Researcher: The target is a putative transposase from Actinomycetes, and the chain here may be only one domain of it. The binder is a nanobody, numbered sequentially along the chain shown.

Target sequence: MPKKIDDELKARAVRLVQDHRGEYSSLTAAAAVVAKQLGVGKESVRRWVIQAEVDDGQRAGASTEELAEIKALKAKVRRLEEDNAILKSATVLFAGELDPRNR

Starting binder: EVQLVESGGGLVQPGGSLRLSCTTSTSLSGIGLMGWYRQAPGKQRELVASILFLGRLKYADSMKGRFTISRDNARNTVFLEMNNLTTEDTAVYYCNAIVANRDDEFDSYWGQGTQVTVSS

Backbone model:
């Protein structure tokens, strides 16, 4: 259940930053304070808050779902290209086996 | 680093049409998501339409049926065809590109925008 614990920690970090945002001069400053309090990296907290704002429609950008879809599709394309290269190599080998001059 | 250049904005009468273009400095096959956003005075930037690198389209609900996003991979260009324009479509239109970088992160790039003004 490491994933569930991570999701709860992310939600808590985002809420703490949002609830106290006006107390700090910048998002980076707020994220640094919350990151220290929770024992996580400050860049992670900043990215989580920015992404939450995008997902809520408060900031323009690609949603968490869209980013995950891009990553999954690129991995699938990479695998299909690898499979195709293997099939092409096998085809060249079989074509050489069928050469009638190899008697 | 990806550079985006928008063009095709201008002044148009209500009911008119415009075609916006966004040309990228890199191949569209290397870009995960391209999108058009707009920002009217005093409002936040909002999604108009987006296209994934394998071609799946998304439109904001209020733009369905009037706007069409498409791409030309040979020209590294994404288009927004806008029809039946109203004064509520007046805004600066921005092109956005989302590119995967190393270590499972994404970079977001924006153009400088092109003004669309719908006025009689």
């Amino acid at each position: 259940m490491p994933k569930k614990i991570d999701d709860e920690l992310k939600a808590r970090a985002v809420r703490l930053v949002q609830d106290h945002r006006g107390e700090y001069s910048s998002l980076t400053a707020a994220a640094a304070v919350v990151a220290k309090q929770l024992g996580v990296g400050k860049e992670s907290v900043r990215r989580w808050v920015i992404q939450a704002e995008v997902d809520d429609g408060q900031r323009a950008g690609a949603s968490t779902e869209e980013l995950a879809e891009i990553k999954a599709l690129k991995a699938k394309v990479r695998r299909l290209e690898e499979d195709n290269a293997i099939l092409k190599s096998a085809t060249v080998l079989f074509a050489g086996e069928l050469d009638p001059r190899n008697r | 680093e990806v550079q985006l250049v928008e063009s095709g904005g201008g002044l148009v009468q209500p009911g008119g049409s415009l075609r916006l273009s966004c040309t990228t400095s890199t191949s569209l096959s290397g870009i995960g998501l391209m999108g058009w956003y707009r920002q009217a005075p005093g409002k936040q930037r909002e999604l108009v339409a987006s296209i994934l690198f394998l071609g799946r389209l998304k439109y904001a609900d209020s733009m369905k049926g009037r706007f069409t996003i498409s791409r030309d991979n040979a020209r590294n260009t994404v288009f927004l065809e806008m029809n039946n324009l109203t004064t509520e479509d007046t805004a600066v239109y921005y092109c956005n590109a989302i590119v995967a970088n190393r270590d499972d992160e994404f970079d977001s790039y924006w153009g400088q925008g092109t003004q669309v003004t719908v006025s009689s």

How does the starting design sit?

Modeller: Mostly along one target helix, E66 to V77, with its edge on the loop around A60. From the binder's CDR2, L52, F53 and L54 cover the target's E69, I70, L73, K74 and V77, while R56 and K58 form salt bridges with E69 and E66. In CDR1, L33 rests on E66. In CDR3, F106 lies against L67, I70 and K71, I98 meets A62, D104 pairs with K71, and E105 pairs with R47. Framework residues Y37, R45 and W110 touch A60, and Y37 also hydrogen-bonds to the backbone of G61. All of this, the structures and the effects on binding alike, is computed rather than measured, so experiments could disagree.

Researcher: That design is the first template. Start in CDR3: how is binding affected by F106V?

Modeller: Negatively, by prediction, so the template stays. F106 covers the target's L67, I70 and K71, and the model can't place V106 there with any confidence. Valine is much smaller and not aromatic, which probably leaves this patch poorly filled.

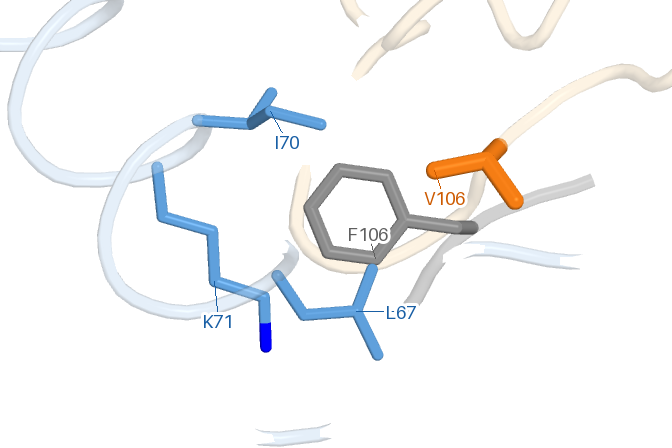
F106V, with the old side chain in gray, the new one in orange and the target's L67, I70 and K71 in blue. In every panel, a dashed line is a polar contact in that particular model; the text goes by what most predictions agree on, which may be fewer bonds.

Researcher: Would the F106S variant hurt the binder's grip on the target?

Modeller: Yes, it is predicted to weaken binding, and the template is unchanged. The phenylalanine's contacts with L67, I70 and K71 have no reliable counterpart in the variant. Serine is small and polar, likely a poor partner for the greasy L67 and I70.

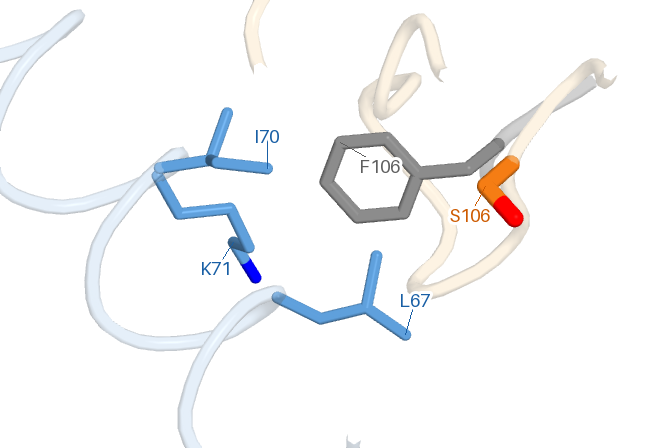
F106S beside the target's L67, I70 and K71.

Researcher: Is F106L likely to make the binder stickier toward the target?

Modeller: No, likely less sticky, according to the model, and the template holds. Leucine is still greasy and fairly large, yet its placement against L67, I70 and K71 isn't dependable. Since it lacks the aromatic ring, the ring itself may matter here.

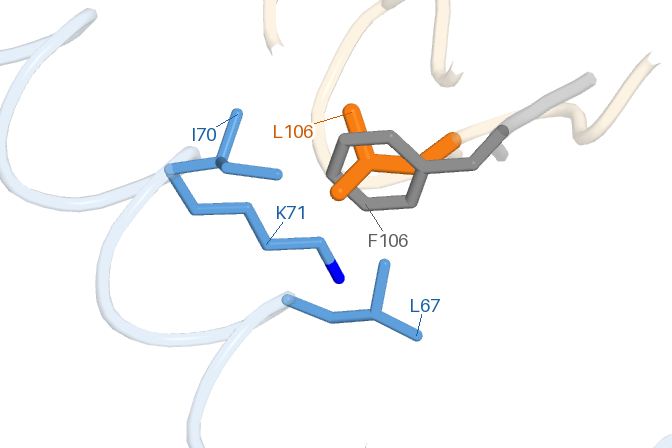
F106L beside the target's L67, I70 and K71.

Researcher: Over to CDR1. What does L33R do to binding?

Modeller: It affects it negatively, the model predicts, so L33 remains in the template. L33 rests on the target's E66. An arginine might be expected to pair with that acid, but no trustworthy pose shows it doing so. Its greater size may be the difficulty.

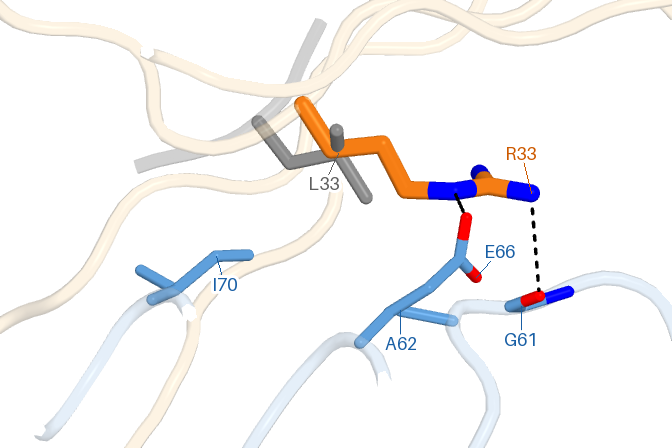
L33R near the target's G61, A62, E66 and I70.

Researcher: Would L33Y, at the same position, loosen the binder's hold?

Modeller: Yes, weaker binding is predicted, and the template is kept. The leucine's contact with E66 isn't replaced by anything the model is sure of. Tyrosine, like arginine, is bulkier than leucine, so limited room at this position would fit both results.

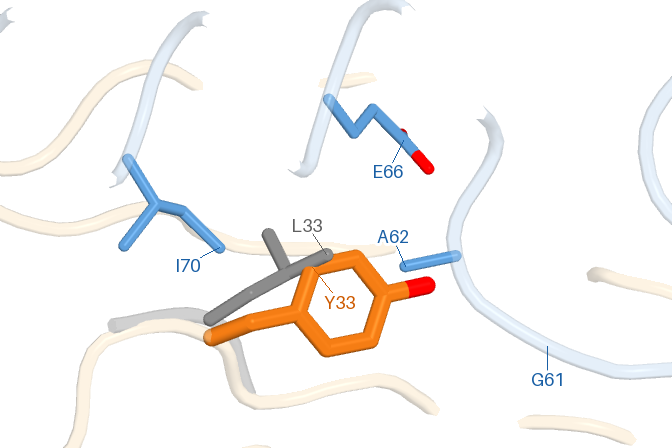
L33Y near the target's G61, A62, E66 and I70.

Researcher: The next step pairs two changes, L54A in CDR2 and I98K in CDR3. Is the double variant likely to be stickier?

Modeller: No, likely less sticky in the model's view, and neither change is carried forward. L54 sits on the target's L73 and V77, and I98 on A62; the new side chains have no settled positions. Alanine gives up greasy surface and lysine brings a charge to a small apolar residue. Either could be at fault, and this step can't separate them.

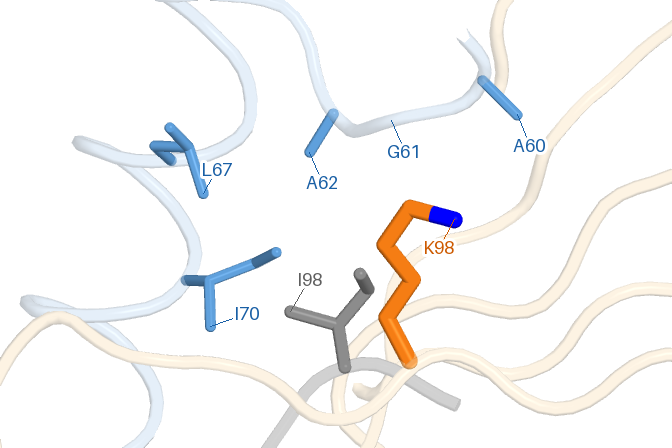
I98K, from the L54A and I98K pair, near the target's A60, G61, A62, L67 and I70.

Researcher: Back to CDR3. How does F106A affect binding?

Modeller: Negatively, on the model's estimate; the template keeps F106. Alanine retains almost nothing of the side chain that covers L67, I70 and K71, and its pose is unreliable. V, S, L and A all lack the phenylalanine's aromatic bulk, the simplest reading of the four results.

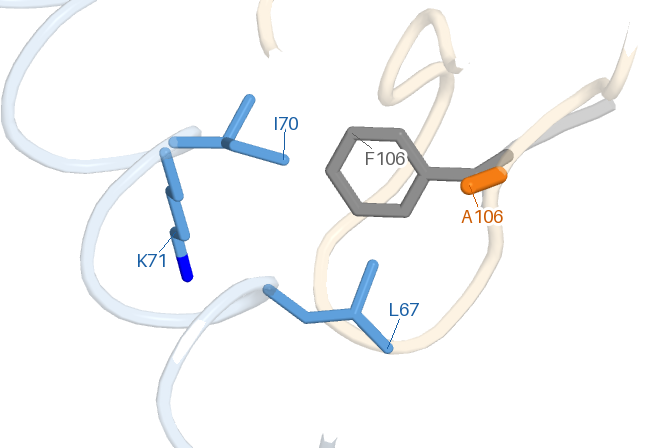
F106A beside the target's L67, I70 and K71.

Researcher: Another pair: G32A in CDR1 with F53L in CDR2. Would these hurt the grip?

Modeller: Yes, together they are predicted to weaken it, so the template stands. G32 only grazes the target's I70 and K74, whereas F53 lies across L73, K74 and V77. Neither replacement is confidently placed. Losing the ring at 53 is a plausible cause, but the pairing leaves that open.

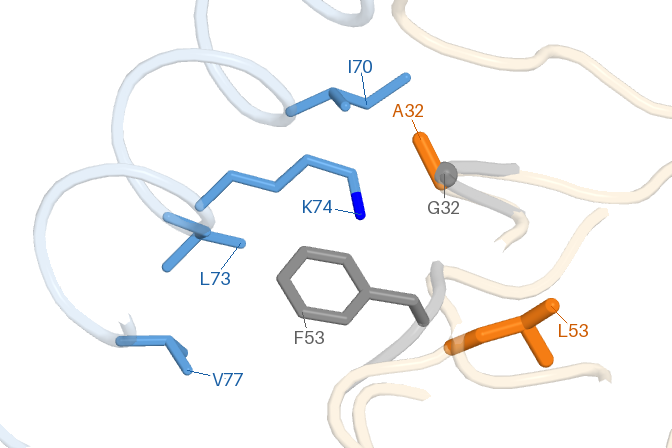
G32A and F53L laid onto the earlier design's pose, with the target's I70, L73, K74 and V77.

Researcher: Is L52V, in CDR2, likely to make the binder stickier?

Modeller: No, likely less sticky, as modelled, and L52 stays in the template. It touches the target's E69, I70 and L73, and V52 has no firm pose against them. Valine is greasy too but smaller, so it may fall short of full contact.

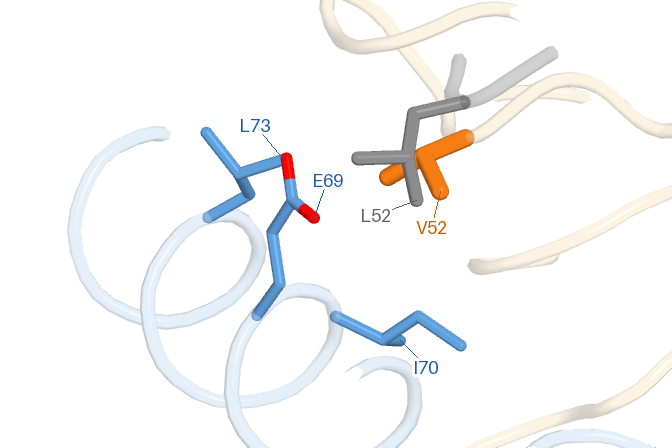
L52V beside the target's E69, I70 and L73.

Researcher: How is binding affected by R56F, also in CDR2?

Modeller: Negatively, by the model's reckoning, and the template doesn't move. R56 makes a salt bridge with the target's E69. Phenylalanine has no charge to offer that acid, which likely accounts for the loss, though the variant's own pose is uncertain.

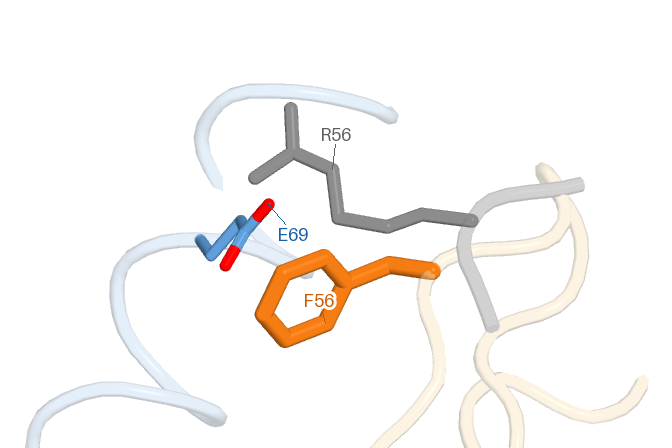
R56F beside the target's E69.

Researcher: Would S50M, at the start of CDR2, hurt the binder's grip?

Modeller: Yes, binding is expected to weaken, so S50 remains. The serine makes only slight contact with the target's E66, and the model doesn't settle on a position for methionine. A larger, greasy side chain beside an acid is a likely mismatch.

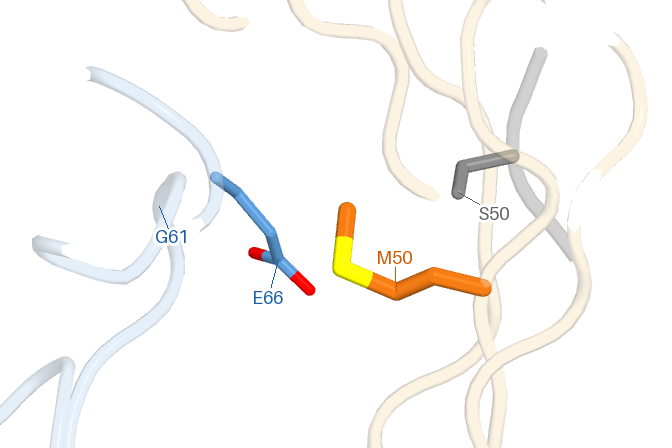
S50M near the target's G61 and E66.

Researcher: Now F53V by itself. Does it likely make the binder stickier?

Modeller: No, likely less sticky, the prediction says, and the template keeps F53. This time the position is tested alone. The phenylalanine spans L73, K74 and V77 on the target; valine, smaller and without a ring, probably can't cover as much, and its pose is not dependable.

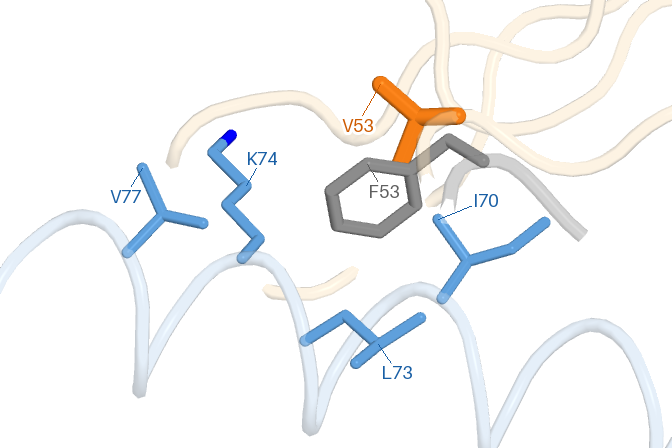
F53V beside the target's I70, L73, K74 and V77.

Researcher: How does R56K affect binding?

Modeller: It doesn't, really: predicted binding is about the same, and the template stays as it is. K56 keeps the salt bridge with the target's E69, so a positive charge seems to be what counts. Nearby, L33 moves from E66 to I70 and L52 lets go of E69, with no clear effect on the ranking.

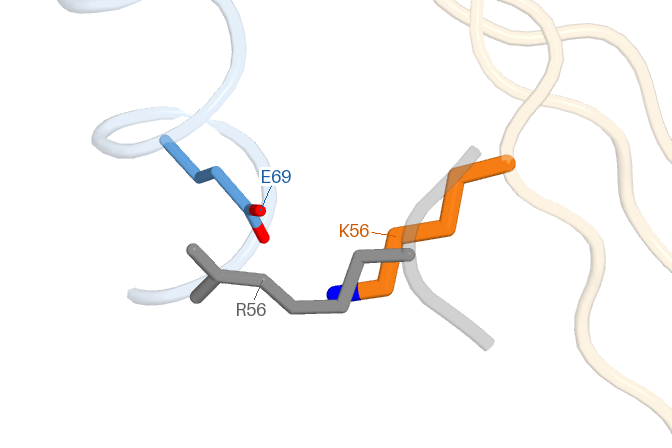
R56K beside the target's E69.

Researcher: Would L57I, next door in CDR2, hurt the binder's grip?

Modeller: No, it is predicted to improve it, and L57I joins the template. The contacts don't explain why. Neither L57 nor I57 steadily touches the target. Elsewhere, Q44 gains a hydrogen bond to the backbone of Q58, while Y37 loses its one to G61. L33 shifts to I70 and L52 leaves E69, but R56K shows those same two shifts without a gain.

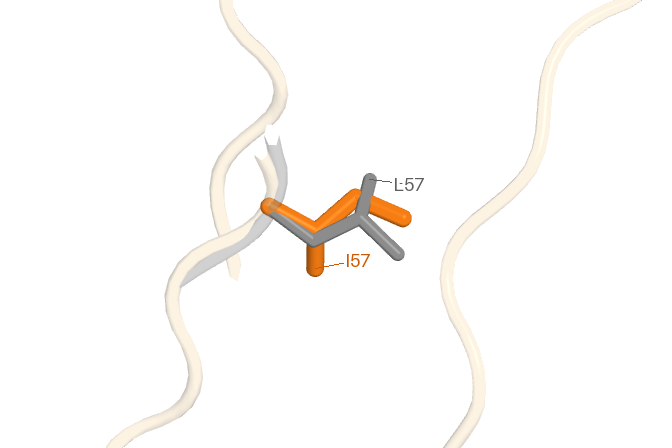
L57I, with the old binder laid onto the new pose; no target residue is close enough to be drawn.

Researcher: With I57 in place, take F53Y and F106L together. Is that variant likely to be stickier?

Modeller: No, likely far less sticky, as computed, and both changes are dropped. Neither Y53 nor L106 is confidently placed against the patches that F53 and F106 cover, L73, K74 and V77 for one and L67, I70 and K71 for the other. F106L alone is already predicted to be worse in the starting design. What F53Y adds remains unknown.

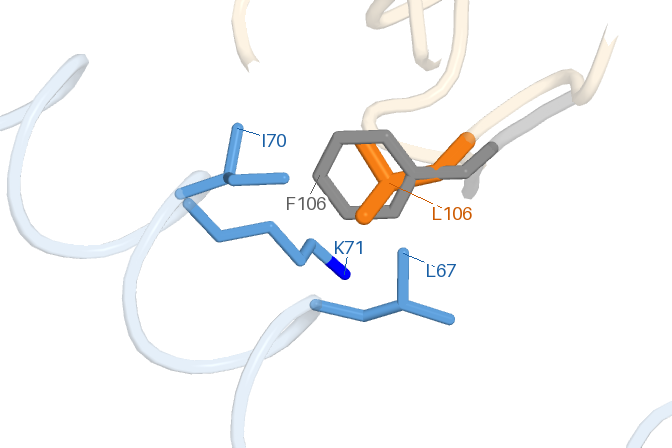
F106L, from the F53Y and F106L pair, beside the target's L67, I70 and K71.

Researcher: How is binding affected by I98Y, in CDR3?

Modeller: Positively, the model predicts, and I98Y enters the template. I98 touches only A62 on the target. Y98 reaches G61, A62 and L67, and its side chain hydrogen-bonds to the backbone of A62. A larger aromatic residue with a polar hydroxyl plausibly suits this mix of greasy surface and exposed backbone. F53 also gains contact with I70.

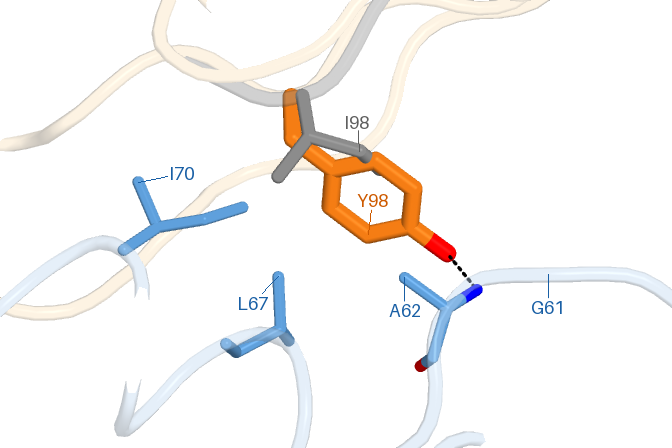
I98Y near the target's G61, A62, L67 and I70.

Researcher: Another pair, G32D in CDR1 and L52I in CDR2. Would they hurt the grip?

Modeller: No, they are predicted to improve it, and both are carried forward. G32 barely reaches the target's I70 and K74, whereas D32 forms a salt bridge with K74, a natural match of opposite charges. I52 stays on I70, just as L52 does. In CDR3, D103 gains a salt bridge with R47, E105 gains one with K10, and the backbone of D104 hydrogen-bonds to K71. The credit can't be divided between the two changes.

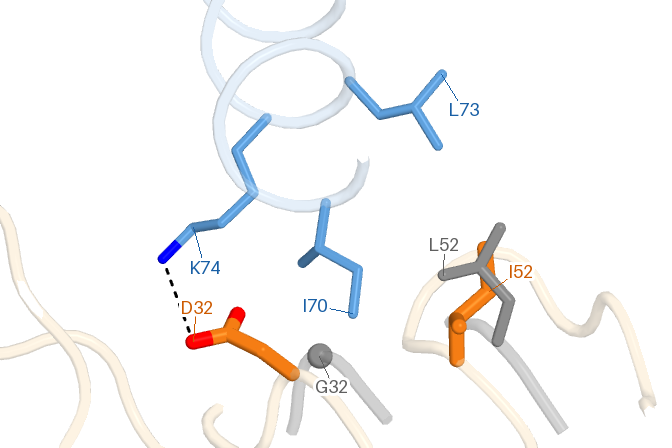
G32D and L52I beside the target's I70, L73 and K74.

Researcher: Is Y98F likely to make the binder stickier?

Modeller: No, likely far less sticky, by prediction, so the template keeps Y98. F98 still covers A62 and L67 but loses G61 and the hydrogen bond to the backbone of A62. The two residues differ only by the hydroxyl, so that group probably matters a good deal. Farther off, D103 loses R47, E105 loses its hydrogen bond to W48, and W110 loses A60.

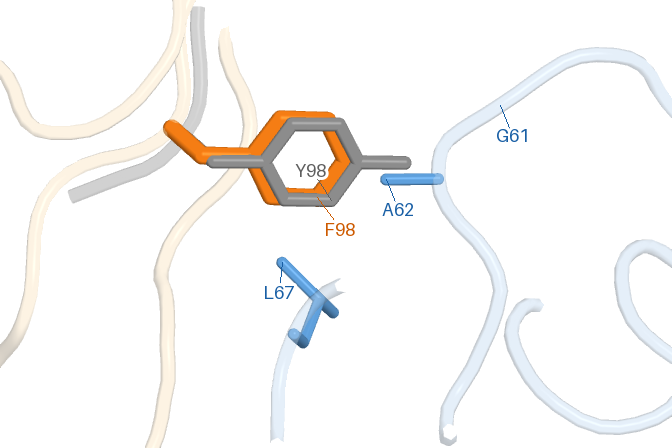
Y98F beside the target's G61, A62 and L67.

Researcher: Which design is best overall, then?

Modeller: The template with L57I, I98Y, G32D and L52I. It is predicted to bind far better than the starting design, though confidence in its interface is only moderate.

Final binder: EVQLVESGGGLVQPGGSLRLSCTTSTSLSGIDLMGWYRQAPGKQRELVASIIFLGRIKYADSMKGRFTISRDNARNTVFLEMNNLTTEDTAVYYCNAYVANRDDEFDSYWGQGTQVTVSS

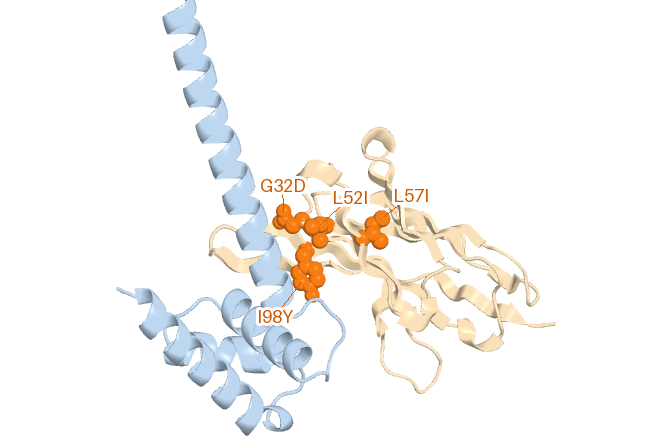
The whole final complex, with the target in pale blue, the binder in pale orange, and the side chains that differ from the start as orange spheres.

Researcher: What does this target want from a binder?

Modeller: The predictions favor a greasy, aromatic core along the helix, ringed by matched charges. F106, against L67, I70 and K71, should stay phenylalanine: V, S, L and A all do worse, L both alone and in a pair. F53 also looks best kept, on the evidence of V alone and of L and Y in pairs. At 52, a leucine-sized greasy residue suits I70; valine does worse, while isoleucine appears only in a favorable pair. L33 is better left alone than enlarged to R or Y, and S50 is better not swapped for methionine. L54 covers L73 and V77, but its only test is in a pair.

For charge, position 56 wants a positive residue facing E69: R and K rank alike, and F is worse. K58 does a similar job at E66. An acid at 32 can pair with K74, though its benefit is tested only alongside L52I. The acidic stretch of CDR3, D103, D104, E105 and D107, faces K10, R47 and K71; it is untested, but its charges match.

At 98, tyrosine is favored for both its ring and its hydroxyl, over I and F; lysine fares badly in a pair. Around A60, the framework's Y37, R45 and W110 supply contact that is worth preserving. I57 helps in the predictions for reasons the contacts don't show. Above all, avoid shrinking the aromatic residues or removing the positive charge opposite E69.